Reshaping a Minibinder Against an Ester Cyclase

The target is an ester cyclase from Sinomonas mesophila, or possibly one domain of it. Its binding site lies mainly on beta strands, with an acidic loop at one edge.

Target sequence: MTVEDVRRLDEDGVAAWDSHDPDRFVGMFADGFEFRESSLPEPLTTTDQVREYMNSWFTAFPDLHVAATDRVISDDSVAGEIEFTGTHTGPLTAGGQQIPATGKSVRSTAAYLFHVKDGKISSFSARPDTMDLMMQLGIMGSPSAGQ

Starting binder, a helical protein of 69 residues: MSLLEELKENAKHMTAKELAEAFHEIMKELEASGDPEELEEFWAFFEEALQEYRRKRKKKKKKKKKKKK

Predicted complex (target, then binder):
């Protein structure tokens, strides 16, 4: 693939999240893919698992918006960061905890890295800034930093 | 020296392709080792490296504008 082809794939992925379209996103994945997210104990390896993961975010933030901010793109990989916004009106699973709706609005980030093989995503890794998100939701306790 | 330490020392001199490939290779190693502290350190550096790469790209664009004159 060219760098331009990989850039279009990345733009499609961001658009799938921003439009709340899990089928669009999972359609980008190669057979035998791995999807990792830093809070998950094991990689997701089926499209149903990835669809369920995405829908958990859309349940927590029904008005979720996603946009890329920084990207480094090669002919077979993307390293990037997205910014997301939303209002926490449904249950959220973060840091191994289920967090009831807080009603708070957030603007936070997630880092992501994916590799492309034969025009499809073969591996995808993501790390939401969970500490920042929890602080914005008001569920992170005292900021006794360094303790 | 770990792969992450090598990346931290060399990232300023890498192209976009080299940086993206290095991130991918390091992620594969960290997933195999399962060291959560090193993985968190990787993601922190990842974000810093993306910002530095953007800053270098802006400098290159300014240099190209001067050469065209």
């Amino acid at each position: 693939m060219t760098v331009e082809d990989v850039r279009r794939l990345d733009e499609d992925g961001v658009a799938a999240w921003d439009s709340h379209d899990p089928d669009r996103f999972v359609g980008m994945f190669a057979d035998g893919f791995e999807f990792r997210e830093s809070s998950l104990p094991e990689p997701l390896t089926t499209t149903d698992q990835v669809r369920e993961y995405m829908n958990s975010w859309f349940t927590a933030f029904p008005d979720l918006h996603v946009a890329a901010t920084d990207r480094v793109i090669s002919d077979d990989s993307v390293a990037g960061e997205i910014e997301f916004t939303g209002t926490h009106t449904g249950p959220l699973t973060a840091g191994g905890q289920q967090i009831p709706a807080t009603g708070k609005s957030v603007r936070s980030t997630a880092a992501y890295l994916f590799h492309v093989k034969d025009g499809k995503i073969s591996s995808f890794s993501a790390r939401p800034d969970t500490m920042d998100l929890m602080m914005q939701l008001g569920i992170m306790g005292s900021p006794s930093a360094g303790q | 020296m770990s792969l992450l330490e090598e990346l931290k020392e060399n990232a300023k001199h890498m192209t976009a392709k080299e940086l993206a490939e290095a991130f991918h290779e390091i992620m594969k190693e960290l997933e195999a080792s399962g060291d959560p502290e090193e993985l968190e350190e990787f993601w922190a550096f990842f974000e810093e490296a993306l910002q530095e790469y953007r800053r270098k790209r802006k400098k290159k664009k300014k240099k190209k504008k001067k050469k065209k004159k």

The binder lays its second and third helices across these strands. Each design makes one or more swaps in the incumbent, the best binder so far. Every structure and every effect on binding described here is computed rather than measured.

The first design changes glutamate 47 to aspartate, leucine 50 to isoleucine and arginine 54 to tryptophan. On the target, these positions respectively sit near the like-charged Glu81, pack against Val72, Ala79 and Gly80, and form a salt bridge with Asp70. The variant is predicted to be much the weaker binder. It has no reliable bound structure; losing the salt bridge may contribute, but the swaps cannot be separated.

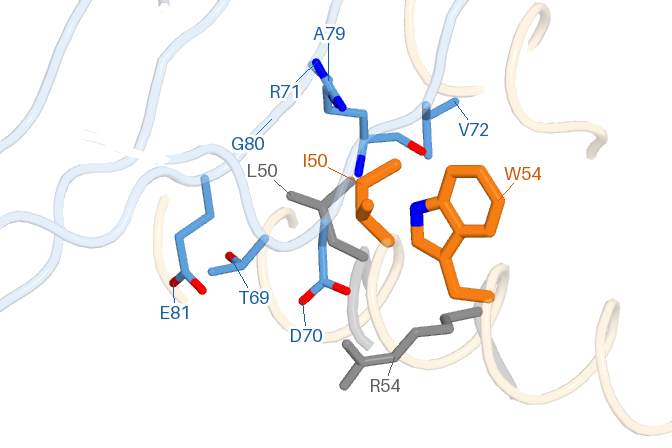
Leucine 50 to isoleucine and arginine 54 to tryptophan, overlaid on the earlier pose near target Asp70 and Val72, with old side chains gray, new ones orange and target residues blue. These views use one predicted model apiece and draw its polar contacts as dashes; a bond that most other predictions lack is treated as absent in the text.

The next design changes glutamate 21 to lysine, on the second helix, where the glutamate lies close to the target's Asp75 and Asp76. The predicted result is improved binding, and this becomes the incumbent. Lys21 bridges to both aspartates and touches target Ser74, although binder Lys17 gives up its own bridge to Asp75. Turning repulsion into attraction probably explains the gain.

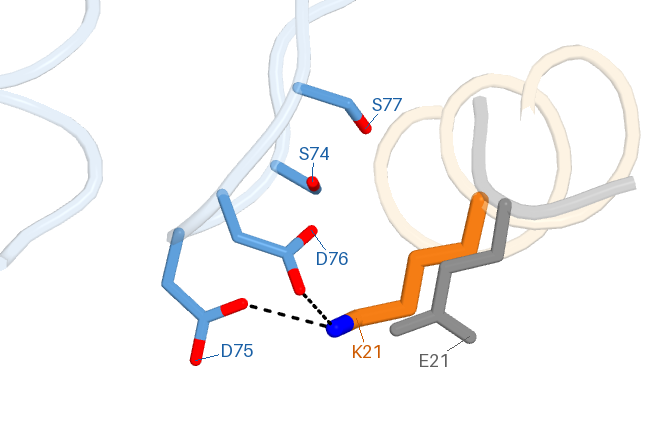
Glutamate 21 to lysine, beside target Ser74, Asp75 and Asp76.

Tryptophan 43 to phenylalanine is paired with glutamate 47 to valine. The tryptophan covers target Ala111, Tyr112 and Ser125 through Arg127; the glutamate bridges to Arg127 near Glu81. This variant is expected to bind far more weakly than the incumbent. No dependable placement emerges. The smaller ring may cover too little of the strands, though the lost charge could also matter.

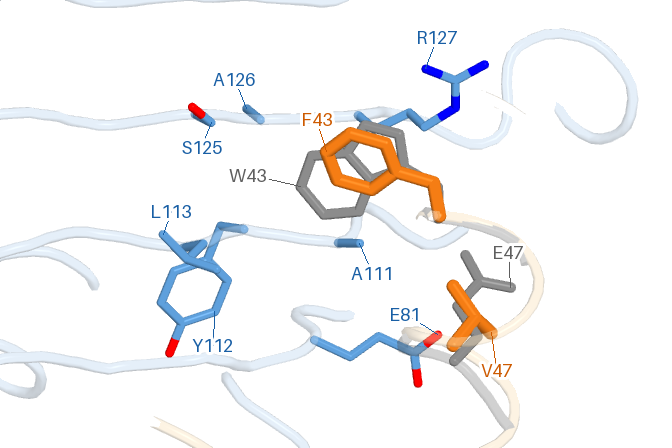
Tryptophan 43 to phenylalanine and glutamate 47 to valine, near target Ala111 and Arg127.

Arginine 57 to tyrosine alters a third-helix residue with no steady target contact. The design is computed to bind far more weakly and cannot be placed with confidence. The contacts do not explain why.

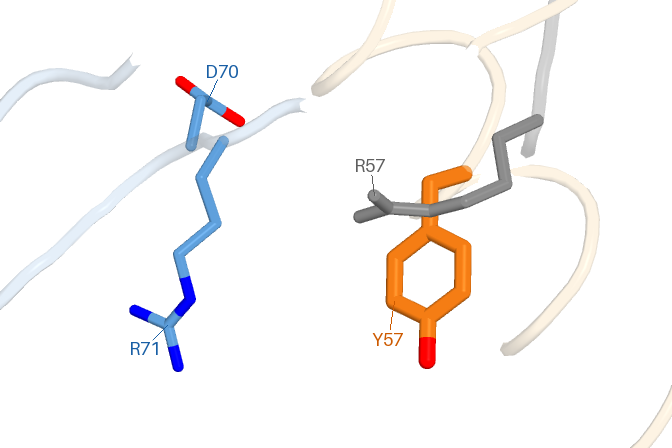
Arginine 57 to tyrosine, near target Asp70 and Arg71.

Another design combines serine 2 to threonine, glutamate 9 to isoleucine, glutamate 31 to isoleucine and phenylalanine 46 to methionine. The first two lack steady target contacts. Glu31 bonds to target Arg36 and Ser125, and Phe46 rests on target Ala79, Gly80 and Ala111. The variant is modelled as much the weaker binder. Its position is uncertain, and no single swap can be blamed.

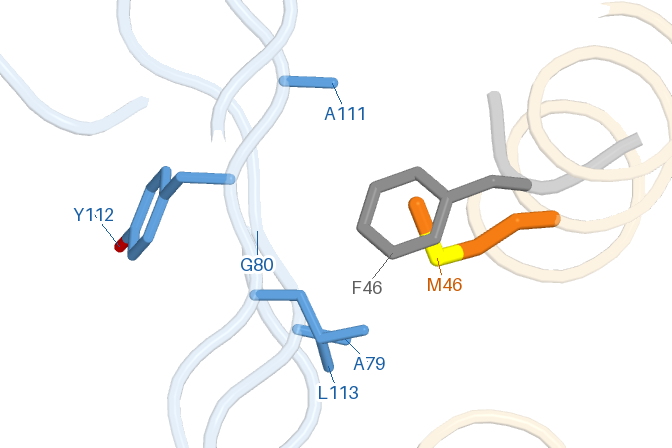
Phenylalanine 46 to methionine, overlaid on the earlier pose near target Ala79 and Ala111.

Glutamate 31 to leucine and phenylalanine 46 to leucine revisit those same contacts, alongside glutamate 40 to arginine and tyrosine 53 to phenylalanine. Glu40 pairs with target Arg127, and Tyr53 leans on target Val72. The prediction is much poorer binding, without a trustworthy complex. Placing arginine opposite arginine is one plausible cost.

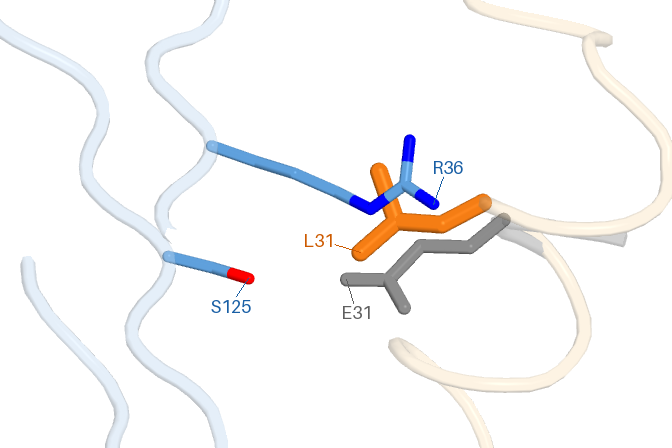
Glutamate 31 to leucine, overlaid on the earlier pose beside target Arg36 and Ser125.

Next come lysine 21 to phenylalanine, leucine 50 to tyrosine and arginine 54 to tyrosine. The old residues respectively hold the target's Asp75 and Asp76, pack around Val72, and pair with Asp70. This variant is a far weaker predicted binder than the incumbent, with no settled position. The rings cannot replace the salt bridges and may crowd the strands.

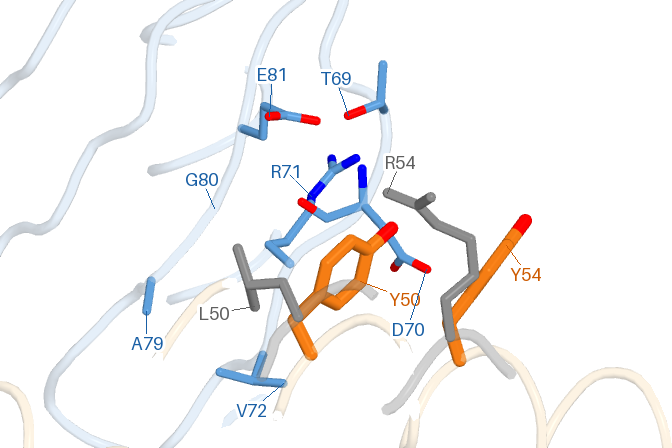
Leucine 50 to tyrosine and arginine 54 to tyrosine, overlaid on the earlier pose near target Asp70 and Val72.

Lysine 21 to arginine and histidine 24 to arginine join glutamate 40 to arginine and phenylalanine 46 to methionine. On the target, Lys21's partners are the loop aspartates, His24's is His115, Glu40's is Arg127, and Phe46's are Ala79, Gly80 and Ala111. The design is expected to bind far more weakly. No reliable complex forms in the model, and repulsion from Arg127 is again a suspect.

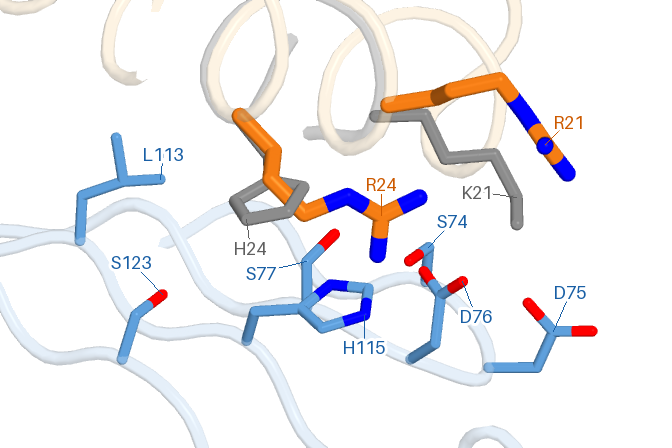
Histidine 24 to arginine and lysine 21 to arginine, overlaid near target Asp75, Asp76 and His115.

Lysine 17 to glutamate and tyrosine 53 to arginine alter residues touching target Val3 and Ser74, and target Val72, respectively. The variant is predicted to be the stronger binder and replaces the incumbent. Arg53 still packs on Val72, while Glu17 keeps Ser74 but approaches the like-charged Asp75. Binder Trp43 and Phe46 now reach target Leu113 as Phe23 leaves it, and binder Arg54 switches from Asp70 to Glu81. The benefit may come from this resettling.

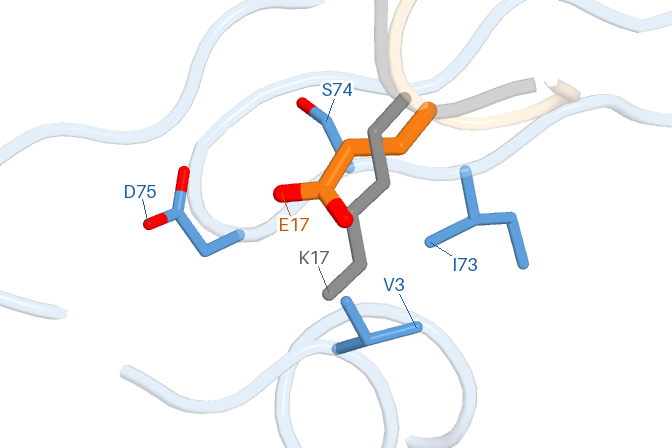
Lysine 17 to glutamate, near target Val3, Ser74 and Asp75.

The following design makes histidine 24 to tyrosine, methionine 27 to leucine, phenylalanine 46 to methionine and glutamine 51 to arginine. The old residues respectively meet the target's His115, Leu113, the patch around Ala79 and Ala111, and, faintly, Glu81. The computed result is improved binding, and all four swaps are kept. Tyr24 spans Leu113 and His115, Leu27 retains Leu113, and Met46 touches only Ala79. Arg51 takes over the Glu81 salt bridge from binder Arg54. Broader packing at 24 and the new pairing may both help. Met46, present in two earlier setbacks, is evidently tolerable here.

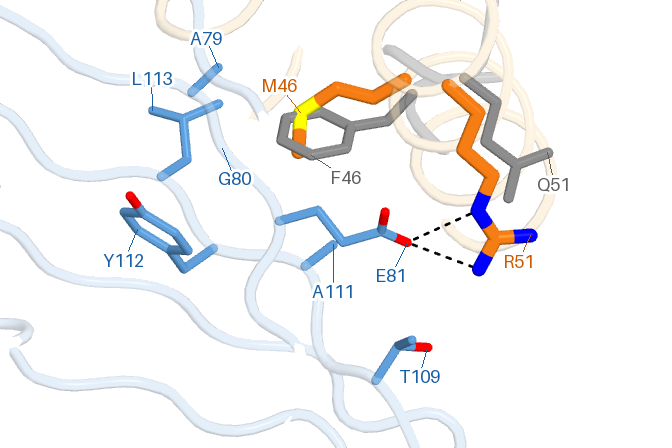
Phenylalanine 46 to methionine and glutamine 51 to arginine, near target Ala79 and Glu81.

Glutamate 40 to aspartate shortens the partner of target Arg127, while glutamate 52 to serine and lysine 61 to glutamate change residues without steady target contacts. In predicted binding, this variant is about level with the incumbent, which stays. Asp40 only grazes Arg127, suggesting that the salt bridge is dispensable.

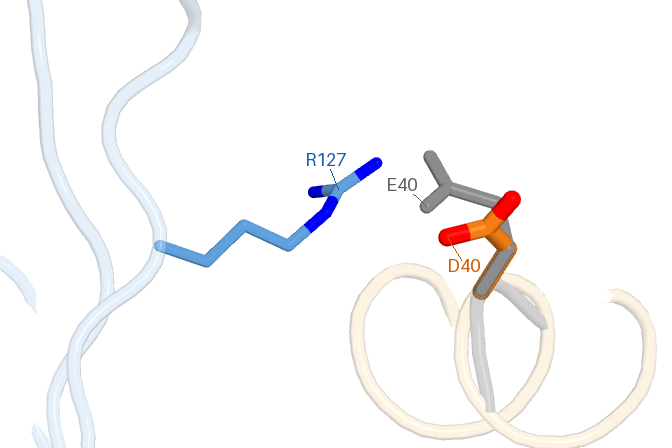
Glutamate 40 to aspartate, beside target Arg127.

Phenylalanine 23 to tryptophan, tyrosine 24 to aspartate and arginine 53 to glutamine come together. Phe23 packs on target Val72 and Ala79, Tyr24 on Leu113 and His115, and Arg53 on Val72. The design is modelled to bind more weakly. Trp23 keeps the same partners, and Asp24 hydrogen-bonds to His115 but sits near the target's negative Asp76. Gln53 scarcely reaches Val72. Repulsion and thinner packing are likely costs.

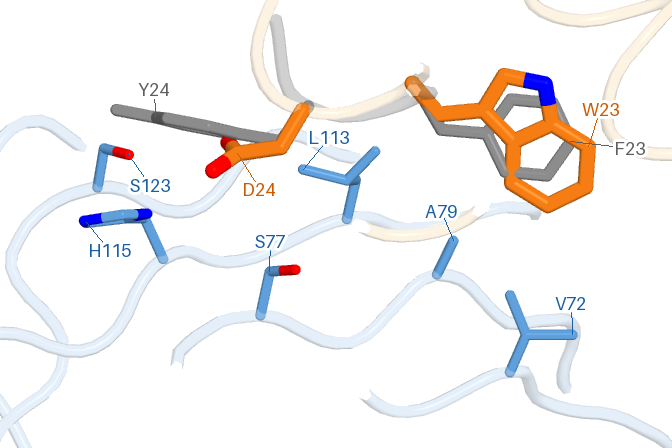
Tyrosine 24 to aspartate and phenylalanine 23 to tryptophan, near target Val72, Leu113 and His115.

Glutamate 31 to isoleucine returns, with arginine 57 to lysine and lysine 65 to leucine. Glu31 bonds to target Arg36 and Ser125, Arg57 by now pairs with target Asp70, and Lys65 has no steady partner. The variant is predicted to be neither stronger nor weaker and is set aside. Ile31 still packs on Arg36, but the polar bonds from 31 and 57 disappear, so they seem to contribute little here.

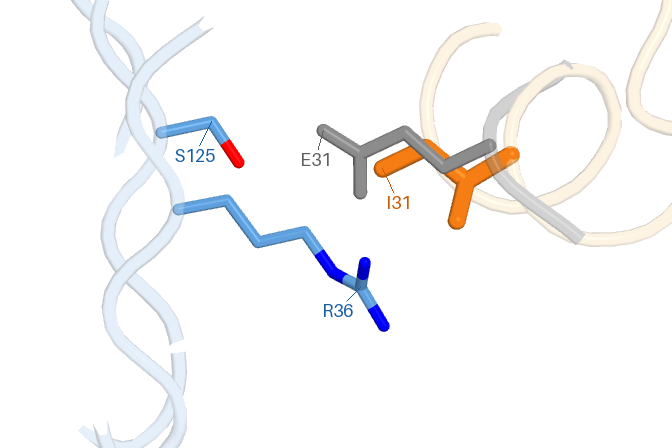
Glutamate 31 to isoleucine, beside target Arg36 and Ser125.

Another design makes alanine 20 to threonine, methionine 46 to leucine, leucine 50 to phenylalanine and arginine 53 to lysine. Ala20 nestles against target Val72 through Ser74, its backbone bonded to Ser77. Met46 touches target Ala79, while Leu50 and Arg53 both meet Val72. The expected result is poorer binding. Thr20 bonds to Ser74 instead, Leu46 makes only glancing contact, Phe50 shifts toward Asp70 and Glu81, and Lys53 pairs with Asp70. Target Val72 loses binder Ala16, Phe23 and positions 50 and 53, which probably outweighs the new bonds.

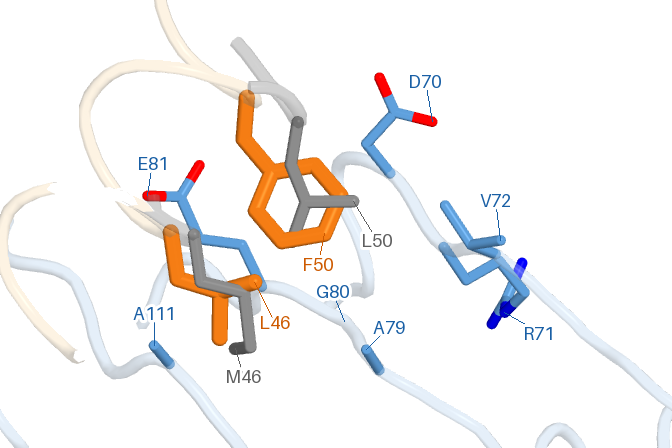
Leucine 50 to phenylalanine and methionine 46 to leucine, near target Val72, Ala79 and Glu81.

Lysine 21 to threonine, leucine 27 to tryptophan and lysine 28 to serine all lie on the second helix. Lys21 holds the acidic loop, Leu27 touches target Leu113, and Lys28 bonds to target Ser123 near the like-charged Arg36. Predicted binding is about the same, so the incumbent stands. Thr21 trades its salt bridges for a hydrogen bond to Ser74, Trp27 spreads to Arg36 and Ser125, and Ser28 loses contact. Gains may offset losses, or much of Lys21's earlier benefit may have come from removing glutamate.

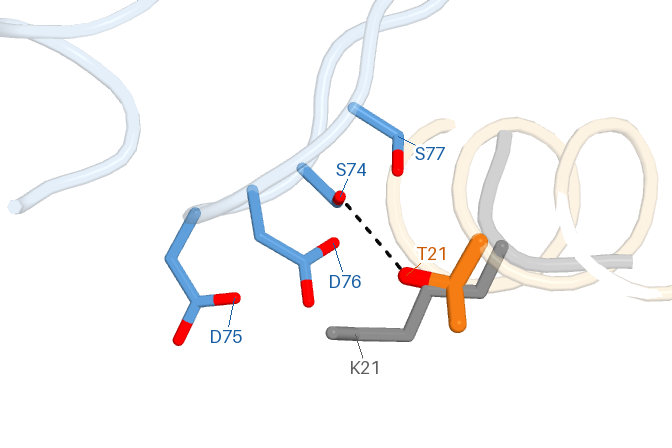
Lysine 21 to threonine, beside target Ser74, Asp75 and Asp76.

Tyrosine 24 to histidine, lysine 28 to glutamine and glutamate 31 to isoleucine alter the partners of target Leu113 and His115, Ser123, and Arg36 and Ser125, respectively. The design is computed to bind about as strongly as the incumbent and is not adopted. His24 keeps both contacts, Gln28 brushes Ser123, and Ile31 rests on Arg36. Either ring seems adequate at 24.

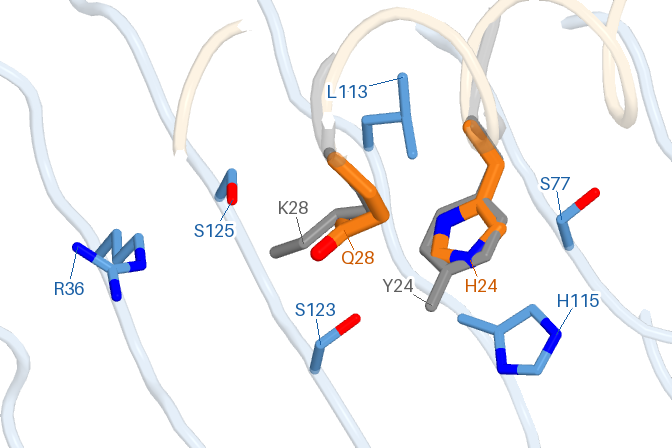
Tyrosine 24 to histidine and lysine 28 to glutamine, near target Leu113, His115 and Ser123.

Glutamate 47 to valine now comes with alanine 49 to threonine and glutamate 52 to serine. Only Glu47 has steady contact, packing on target Ala111 close to Glu81. The variant is the stronger predicted binder and becomes the incumbent. Val47 touches both only lightly, Thr49 and Ser52 remain without partners, and binder Phe42 reaches target Leu113. Relief of repulsion from Glu81 is a plausible cause. This also casts suspicion on the tryptophan swap that accompanied Val47 earlier, although the surrounding binder has changed.

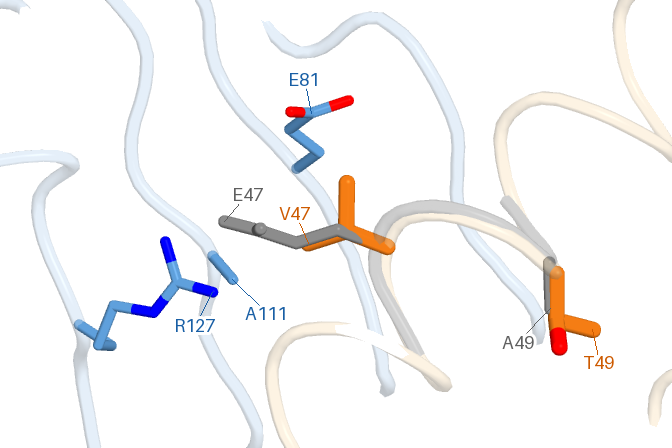
Glutamate 47 to valine and alanine 49 to threonine, near target Glu81 and Ala111.

Glutamate 40 to aspartate is joined by phenylalanine 45 to valine. Glu40 pairs with target Arg127, and Phe45 has no steady target contact. Binding is predicted to be essentially unaffected, and the incumbent remains. Asp40 loses Arg127, again suggesting that this bridge matters little.

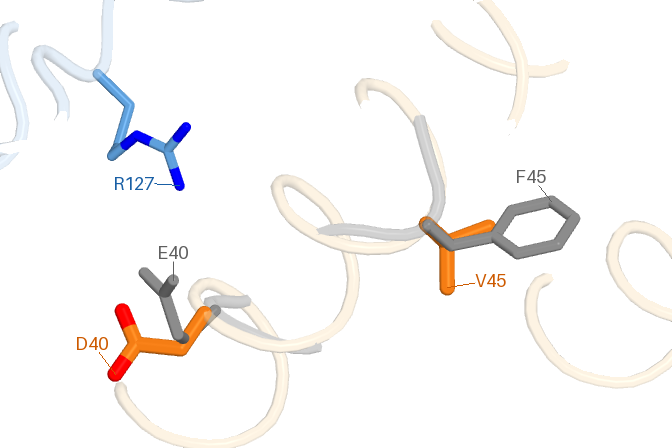
Glutamate 40 to aspartate and phenylalanine 45 to valine, near target Arg127.

The best design carries Glu17, Lys21, Tyr24, Leu27, Met46, Val47, Thr49, Arg51, Ser52 and Arg53. It is predicted to bind far better than the start, with a confidently modelled interface.

Final sequence: MSLLEELKENAKHMTAEELAKAFYEILKELEASGDPEELEEFWAFMVETLRSRRRKRKKKKKKKKKKKK

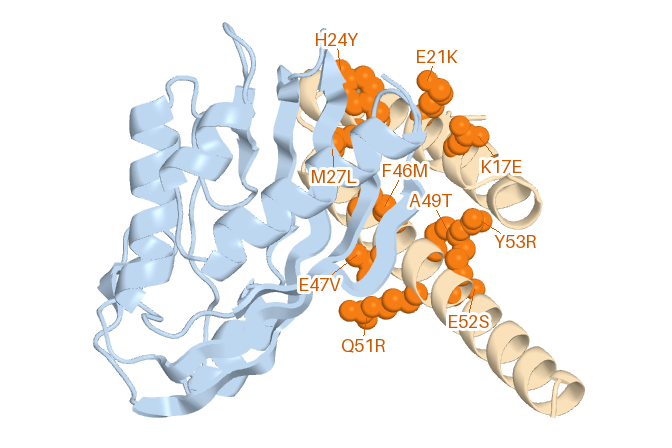
The final complex, with the target pale blue, the binder pale orange and the changed side chains as orange spheres.

The predictions favor a binder that covers two hydrophobic patches. Around target Val72 and Ala79, they favor small Ala16 and Ala20, nonpolar Leu19, Phe23, Met46 and Leu50, and the long side chain of Arg53. Around target Ala111, Leu113 and His115, they favor the broad ring of Trp43, a ring at 24 and a hydrophobic residue at 27. Most of these preferences are inferred from contacts and grouped swaps.

At the acidic edge, the predictions favor lysine at binder position 21, a neutral residue at 47, and arginines at 51 and 54 facing target Glu81 and Asp70. The salt bridges from binder positions 31 and 40 appear negotiable. They argue against acids at 21 or 24, arginine at 40, tyrosine at 57, and bulky replacements at 50 or 54, especially any that disturb the packing on target Val72.